Nanobody changes against the sensory transduction protein RegX3

The chemical problem on the bacterial protein RegX3 is a mixed surface, where leucine and methionine side chains lie among acids and amides. A binder has to cover the greasy parts without stranding polar groups away from water. The binder here is a nanobody, numbered sequentially along its chain rather than by an antibody scheme.

Target sequence: MILLLDERQQEELAQYLLERTTKTRTETMCFHLKHNWKQDSPLTEFQEGDLYICLEYRRVIVHEQEIALTIKEFDILLLLIMNPNRVFTYEVIMDLVWNEDYTYYSRKAINNHVCNLRKKLKTEPGDPDYIKSVTGIGYKFALP

Starting nanobody: EVQLVESGGGLVQAGGSLRLSCVASGITYRLNFMAWYRQPPGNERDWVATIILGTLNYADSVKGRFTVSRDNAKNTLYLQMNSLEPEDTATYYCWDLRTWIWGQGTLVTVSS

Predicted structure:
């Protein structure tokens, strides 16, 4: 399975897992993939600051707190975090996440889901705005 | 339920090309969370490539030689394999990262 994390992100994930999981605490967790559901299916995981996401478990953790996202909210977050600083237009988001052509109502639907997603990712007052609006165009995942 | 069927495998000489297909069937299905794996004879399955929400990634051993594409109208994922080497000999599998479904595989044999 491909790792979509850079070297810094991989080190951060390893440290996070060593601090939060007890199942593999005595084993090396640095840069190694998490135990998967099937023997040969390693996990696809992302870490940026305090935000952790795992595709296979559809799991999102912010500041050690697991948050519940809808299917669309999760897929939007995943799309953006996989491509940091890349602006995804409303049309591309509709195509990739909804698998639908862009229509008159698409922008409102996307904006509503992103609005809810952004609220859910803000677990503490100092949390960053991971997802930035690019007015009239779409959204991106912002790195510092 | 989702079923994945690979096809297009066969015998090819080194330096040749081959295109594999993975047809998804069952419910309405978009090829948004898919991977190609291969299992060389006597070895473990190795990751080859992934497509996740339009983002493509490849194992270093195949970069520049293999290309993933998809045809959503046909619910088909493709693996175009160029400049094949004997080391590419394996059974090739498609894998759905959301449903954890494997196809049954298609054998590719590259002779020198």

Every structure and binding effect described here is computed, not measured. Each round alters the parent sequence, meaning the leading design at that point, and is compared with it.

Round 1. What is the binding verdict on Phe33→Gly + Leu53→Ile + Leu97→Gln? The binder's Phe33 (CDR1) rests against target Leu55 and Leu78, its Leu53 (CDR2) against target Asp75, Leu78, Leu79 and Met82, and its Leu97 (CDR3) against target Leu55. Result: Unfavorable, with much weaker binding predicted. No reliable complex emerges. Altering three hydrophobic contacts together probably costs too much, though the blame cannot be divided.

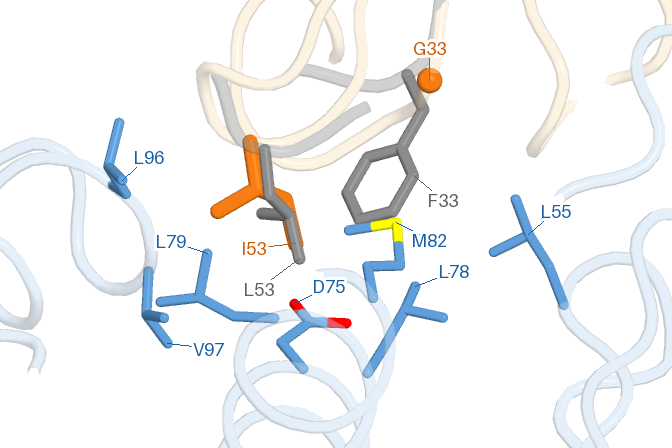
Leu53→Ile and Phe33→Gly overlaid on the parent pose near target Leu55, Leu78 and Met82, with old side chains gray, new ones orange and target residues blue. Here and below, any dashes link polar atoms that lie close in one sampled model; the description keeps to bonds found in a majority of the models.

Round 2. Would Asn57→Lys disrupt binding? The binder's Asn57, in CDR2, has no lasting contact with the target. Result: No, predicted binding looks undisturbed. The lysine only grazes target Met82, which trades binder Leu53 for Thr55 as a partner when the pose shifts. The exchange seems roughly even, and the parent sequence stays.

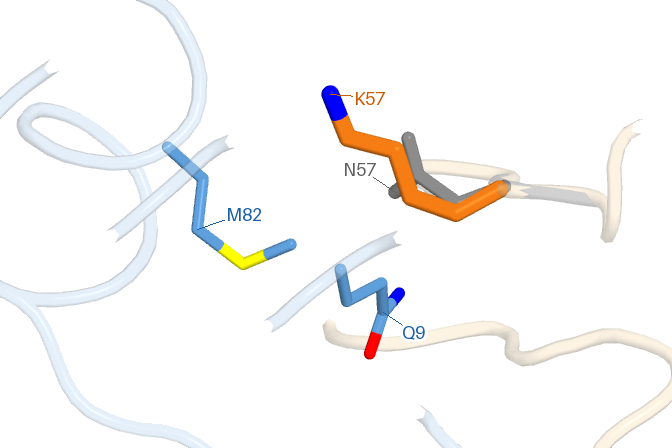
Asn57→Lys near target Gln9 and Met82, with the old binder overlaid on the new pose.

Round 3. Before Leu97→Gly goes on an order sheet, does it hurt binding? The binder's Leu97 lies against target Leu55. Result: Yes, predicted binding suffers badly, and the nanobody cannot be placed with confidence. Glycine removes a hydrophobic side chain and loosens the backbone, and either effect could unsettle CDR3.

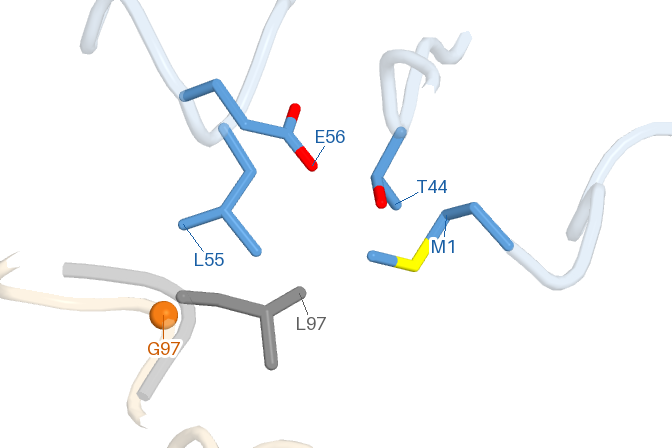
Leu97→Gly overlaid on the parent pose near target Thr44, Leu55 and Glu56.

Round 4. What happens to affinity with Phe33→Leu + Thr50→Trp + Leu53→Val? The binder's Phe33 and Leu53 share target Leu78 and its hydrophobic neighbors, while Thr50, in CDR2, makes no regular contact. Result: Predicted affinity falls steeply, with no dependable binding geometry. Two smaller side chains may leave gaps, or the tryptophan may crowd its surroundings.

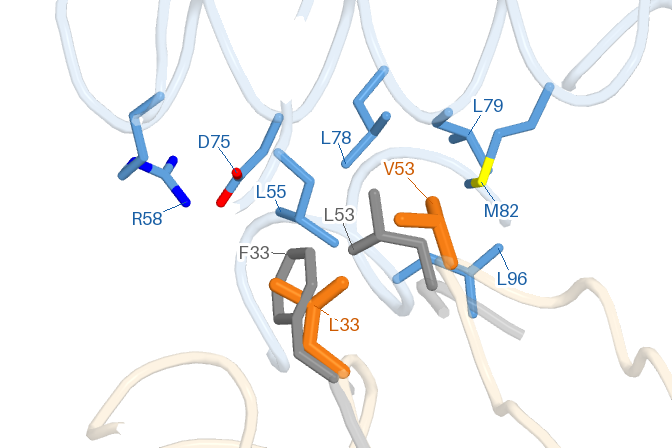
Leu53→Val and Phe33→Leu overlaid on the parent pose near target Leu55, Leu78 and Leu79.

Round 5. Is Trp100→Arg worth making? The binder's Trp100, in CDR3, leans on target Glu56. Result: Probably, yes. A gain in binding is predicted, and this variant becomes the parent sequence. Arg100 keeps the Glu56 contact, reaches target Tyr57 and hydrogen bonds to it. The pose shifts, bringing binder Trp95 and Trp102 onto target Pro42, while Thr55 replaces Leu53 against target Met82. A long, positive hydrogen-bond donor plausibly suits this acidic loop better than an indole ring does.

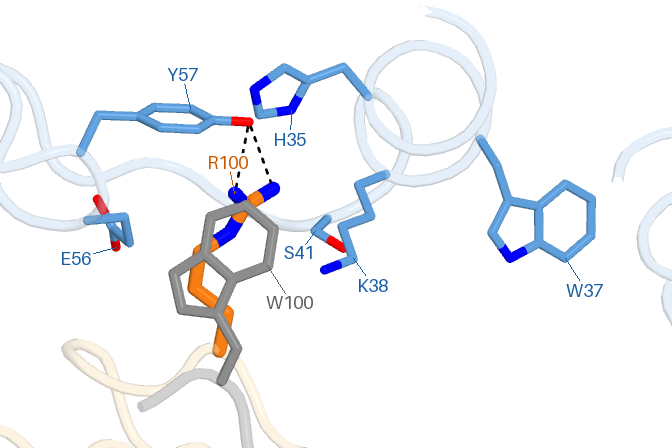
Trp100→Arg near target Ser41, Glu56 and Tyr57.

Round 6. What is the verdict on Tyr29→Arg + Asn32→Lys + Phe33→Ile? In the binder's CDR1, Tyr29 brushes target Asn99, Asn32 brushes target Leu96, and Phe33 meets target Leu55 and Leu78. Result: Unfavorable, with far weaker binding expected and no convincing complex. Losing the aromatic ring at 33 or putting charge near Leu96 could each contribute.

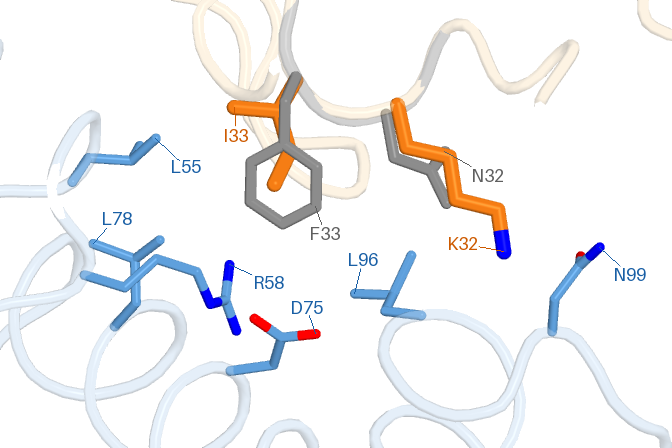
Phe33→Ile and Asn32→Lys overlaid on the parent pose near target Leu55, Leu78 and Leu96.

Round 7. Would Leu53→Met + Gly54→Tyr + Trp95→Tyr disrupt binding? The binder's Leu53 sits against target Asp75, Leu78 and Leu79, Gly54 skims target Leu96, and Trp95, in CDR3, covers target Ser41 and Pro42. Result: Yes, predicted binding is severely disrupted, and the docking is uncertain. Tyrosine may not fit where glycine sat, but the other changes also alter contacting side chains.

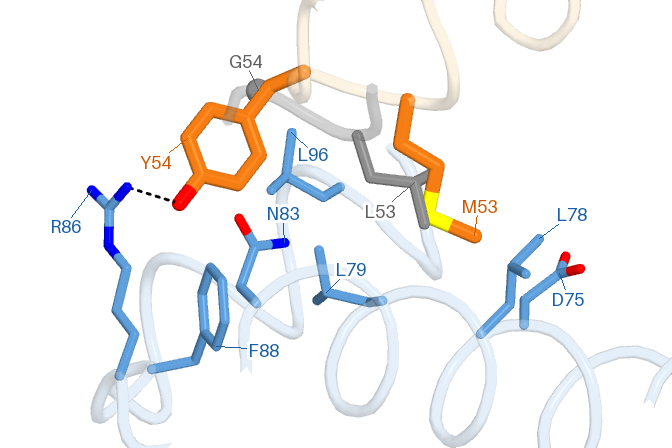
Leu53→Met and Gly54→Tyr near target Leu78, Leu79 and Leu96.

Round 8. Before ordering Ile52→Val + Asn57→Lys + Thr99→Asn, should we expect it to hurt binding? The binder's Ile52, in CDR2, contacts target Leu55, Leu78 and Met82, its Asn57 just reaches Met82, and its Thr99, in CDR3, has no regular partner. Result: No, it is predicted to help, and all three changes enter the parent sequence. Val52 keeps the same partners, Lys57 lies along Met82 and hydrogen bonds to its backbone, and binder Asn99 stays free. In the shifted pose, binder Trp95 hydrogen bonds to target Glu56 and Leu97 reaches target Thr44, while Phe33 leaves target Leu55. The smaller valine may let the lysine settle in. Lysine alone was neutral on an earlier parent, so no single change can take the credit.

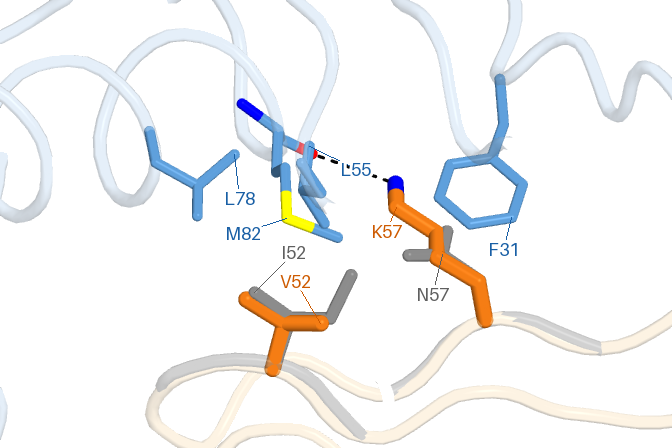
Ile52→Val and Asn57→Lys near target Leu55, Leu78 and Met82, with the old binder overlaid on the new pose.

Round 9. How does affinity respond to Arg30→Thr + Lys57→Asn + Leu97→Arg? The binder's Arg30, in CDR1, hydrogen bonds to target Asn99, Lys57 holds target Met82, and Leu97 touches target Thr44, Leu55 and Glu56. Result: Predicted affinity drops sharply, and the nanobody adopts a different pose. Thr30 touches target Asn99 without the hydrogen bond, and binder Asn57 moves to target Trp37. Arg97 gains a hydrogen bond to Thr44 and a salt bridge with Glu56, but loses Leu55. The new polar links apparently cannot repay the lost contacts.

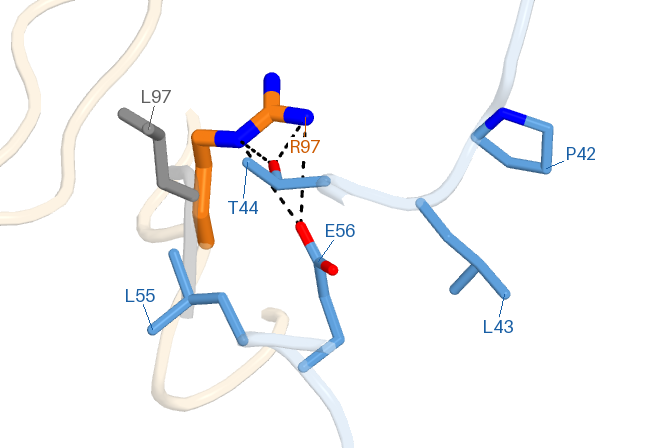
Leu97→Arg near target Thr44, Leu55 and Glu56.

Round 10. Is Trp95→Asp worthwhile? The binder's Trp95 rests on target Pro42 and Glu56 and hydrogen bonds to the latter. Result: Probably not, as binding is predicted to fall a long way. Asp95 finds no lasting partner. As the pose shifts, binder Leu97 loses target Thr44 and Glu56, and Arg100 stops resting on target Tyr57, although Phe33 regains target Leu55. A short acid cannot cover proline as a broad ring does, and Glu56 probably repels it.

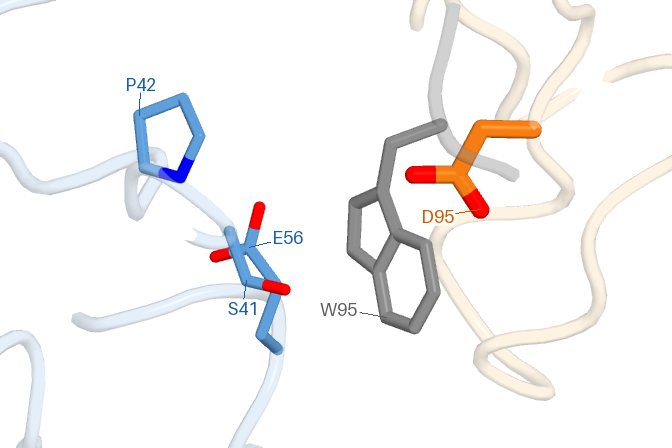
Trp95→Asp near target Ser41, Pro42 and Glu56.

Round 11. What is the binding verdict on Val52→Leu? The binder's Val52 nestles among target Leu55, Leu78 and Met82. Result: Unfavorable, with much weaker binding predicted. Leu52 keeps Leu55 and Met82 but loses Leu78. Valine and isoleucine both reach all three and both branch at the beta carbon, whereas leucine branches farther out, so shape probably matters more here than greasiness.

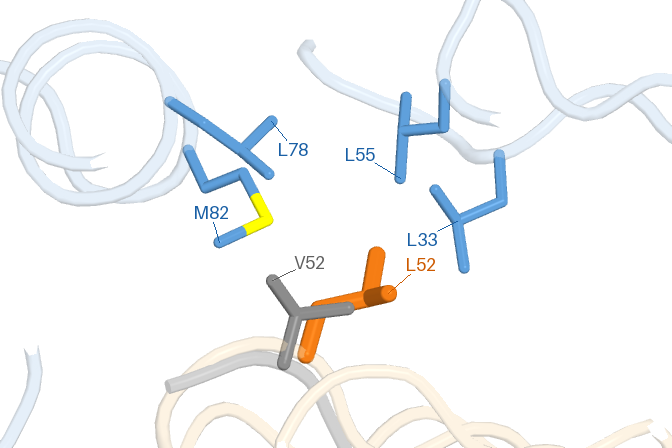
Val52→Leu near target Leu55, Leu78 and Met82.

Round 12. Would Thr50→Gly disturb binding? The binder's Thr50 has no persistent contact with the target. Result: Yes, predicted binding is badly disrupted. Gly50 has no partner either, but the pose shifts. Binder Lys57 no longer lies along target Met82, Trp95 loses its hydrogen bond to target Glu56, and Leu97 leaves target Thr44. Direct contacts at position 50 cannot explain this, so threonine may be bracing the binding loops.

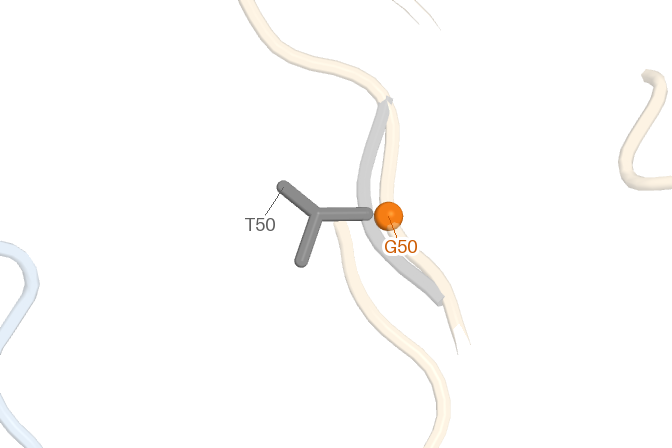
Thr50→Gly with the old binder overlaid on the new pose and no target residue close enough to draw.

Round 13. Before Gly54→Arg + Thr55→Glu + Arg100→Phe is ordered, does it hurt binding? The binder's Gly54 grazes target Leu96, Thr55 touches target Met82 and hydrogen bonds to Asn83, and Arg100 engages target Glu56 and Tyr57. Result: Yes, predicted binding suffers greatly, and no trustworthy arrangement appears. Phenylalanine cannot make arginine's side-chain hydrogen bonds, and two larger, charged residues may also distort CDR2.

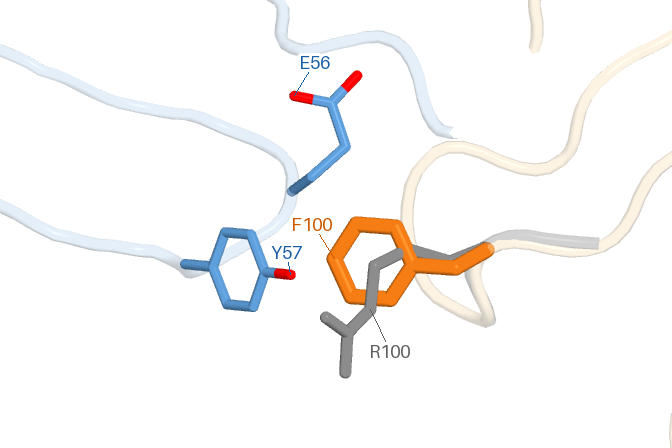
Arg100→Phe overlaid on the parent pose near target Glu56 and Tyr57.

Round 14. What happens to affinity with Arg30→Lys + Asn32→Trp + Arg100→Ile? The binder's Arg30 and Arg100 hydrogen bond to target Asn99 and Tyr57, respectively, and Asn32 lightly touches target Leu96. Result: Predicted affinity plunges, leaving the binder's position unresolved. Polar links at two separate sites may be weakened, and tryptophan could be too bulky at 32.

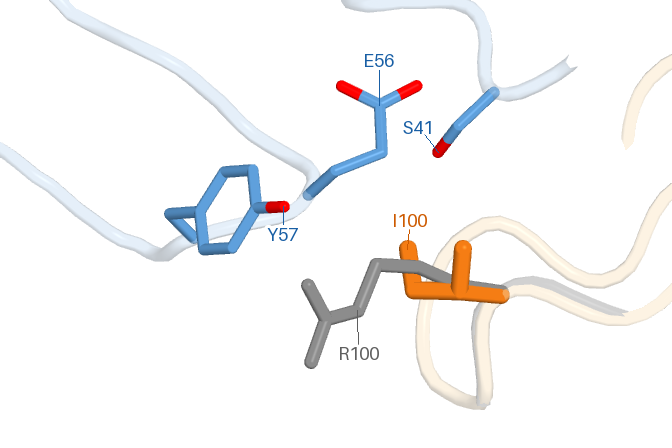
Arg100→Ile overlaid on the parent pose near target Ser41, Glu56 and Tyr57.

Round 15. Is Leu53→Phe worth trying? The binder's Leu53 fits against target Asp75, Leu78 and Leu79. Result: Probably not, since a large loss of binding is predicted. Phe53 keeps those partners and adds target Leu96, but the nanobody sits in a different pose. The ring probably finds room only by displacing the rest of the interface, so an extra contact need not be a benefit.

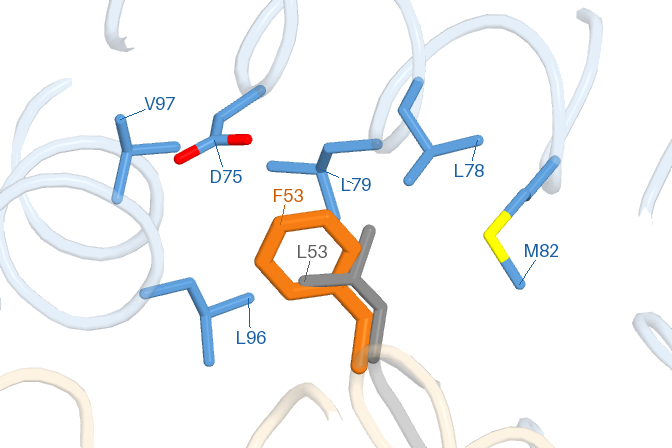
Leu53→Phe near target Asp75, Leu78, Leu79 and Leu96, with the old binder overlaid on the new pose.

Round 16. What is the verdict on Arg30→Ile + Leu53→Asn + Arg100→Glu? The binder's Arg30 holds target Asn99, Leu53 meets target Asp75, Leu78 and Leu79, and Arg100 lies along target Glu56 and Tyr57. Result: Unfavorable, with far weaker binding computed and no credible complex. Each change looks mismatched, placing a hydrocarbon by an amide, an amide by leucines and an acid by an acid.

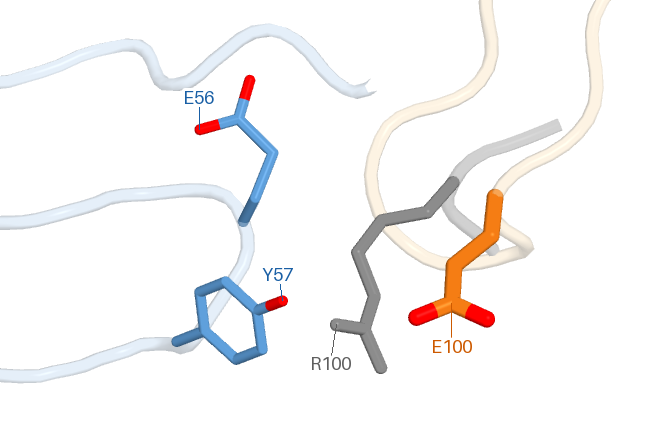
Arg100→Glu overlaid on the parent pose near target Glu56 and Tyr57.

Round 17. Would Val52→Asp + Lys57→Pro + Arg100→Tyr disrupt binding? The binder's Val52 contacts target Leu55, Leu78 and Met82, Lys57 bonds to the Met82 backbone, and Arg100 meets target Glu56 and Tyr57. Result: Yes, the predicted disruption is severe, and no clear binding mode remains. Burying an acid among hydrophobic residues is costly and proline cannot donate a hydrogen bond, so the tyrosine need not be responsible.

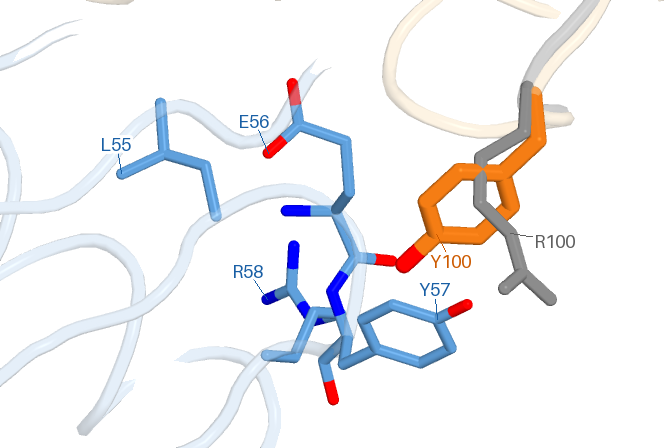
Arg100→Tyr overlaid on the parent pose near target Leu55, Glu56 and Tyr57.

Round 18. Before ordering Arg100→Glu alone, should we expect it to hurt binding? The binder's Arg100 rests on target Glu56 and Tyr57, with a hydrogen bond to the tyrosine. Result: Yes, predicted binding suffers heavily. Glu100 only skims target Ser41 and Glu56. The pose shifts, costing binder Trp95 its hydrogen bond to Glu56 and Leu97 its contact there. Binder Phe33 regains target Leu55 and Arg98 forms a salt bridge with target Asp75, but these do not compensate. Repulsion from Glu56 and the lost Tyr57 bond are the likely causes.

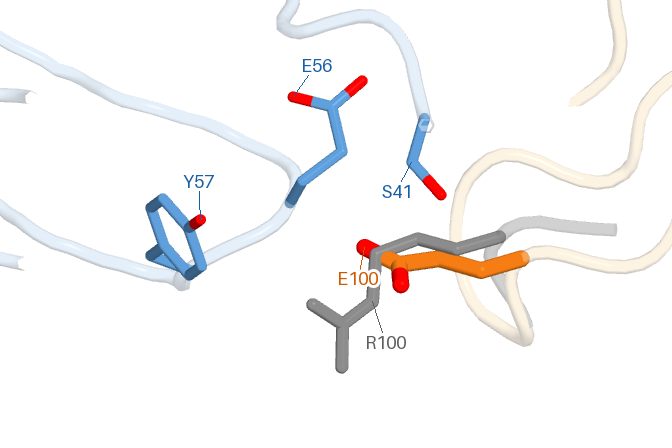
Arg100→Glu near target Ser41, Glu56 and Tyr57.

The best design comes from round 8 and carries Ile52→Val + Asn57→Lys + Thr99→Asn + Trp100→Arg. It is predicted to bind far better than the starting nanobody, with a confidently modelled interface.

Final nanobody: EVQLVESGGGLVQAGGSLRLSCVASGITYRLNFMAWYRQPPGNERDWVATIVLGTLKYADSVKGRFTVSRDNAKNTLYLQMNSLEPEDTATYYCWDLRNRIWGQGTLVTVSS

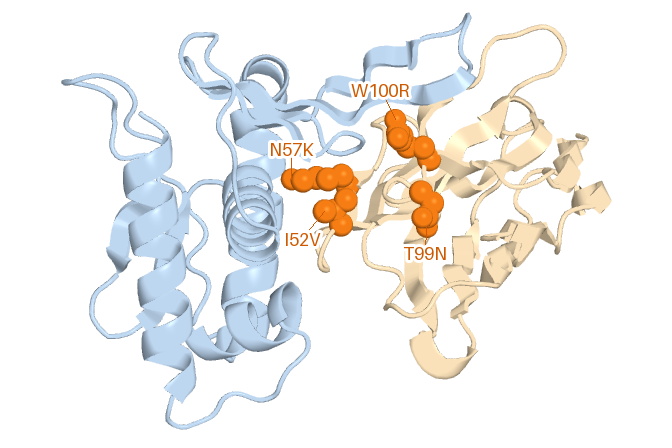
The final complex, with the target pale blue, the binder pale orange and side chains that differ from the start shown as orange spheres.

On the target's hydrophobic patch of Leu55, Leu78, Leu79 and Met82, the predictions favor closely fitted aliphatic side chains: valine or isoleucine at binder position 52 and leucine at 53 and 97. At the patch's edge, binder Thr55 and Lys57 hydrogen bond to target Asn83 and the Met82 backbone, while Arg30 bonds to target Asn99.

Around target Glu56 and Tyr57, the predictions favor hydrogen-bond donors with substantial side chains, namely arginine at binder position 100 and tryptophan at 95. That tryptophan also covers target Pro42, alongside framework Tyr37 and Trp102, and Trp102 bonds to the target's Asp40 backbone.

The predictions argue against acids at binder positions 95 and 100, leucine at 52, phenylalanine at 53, and glycine at 50 or 97. Keeping Phe33 and Gly54 also looks prudent, although neither is tested alone.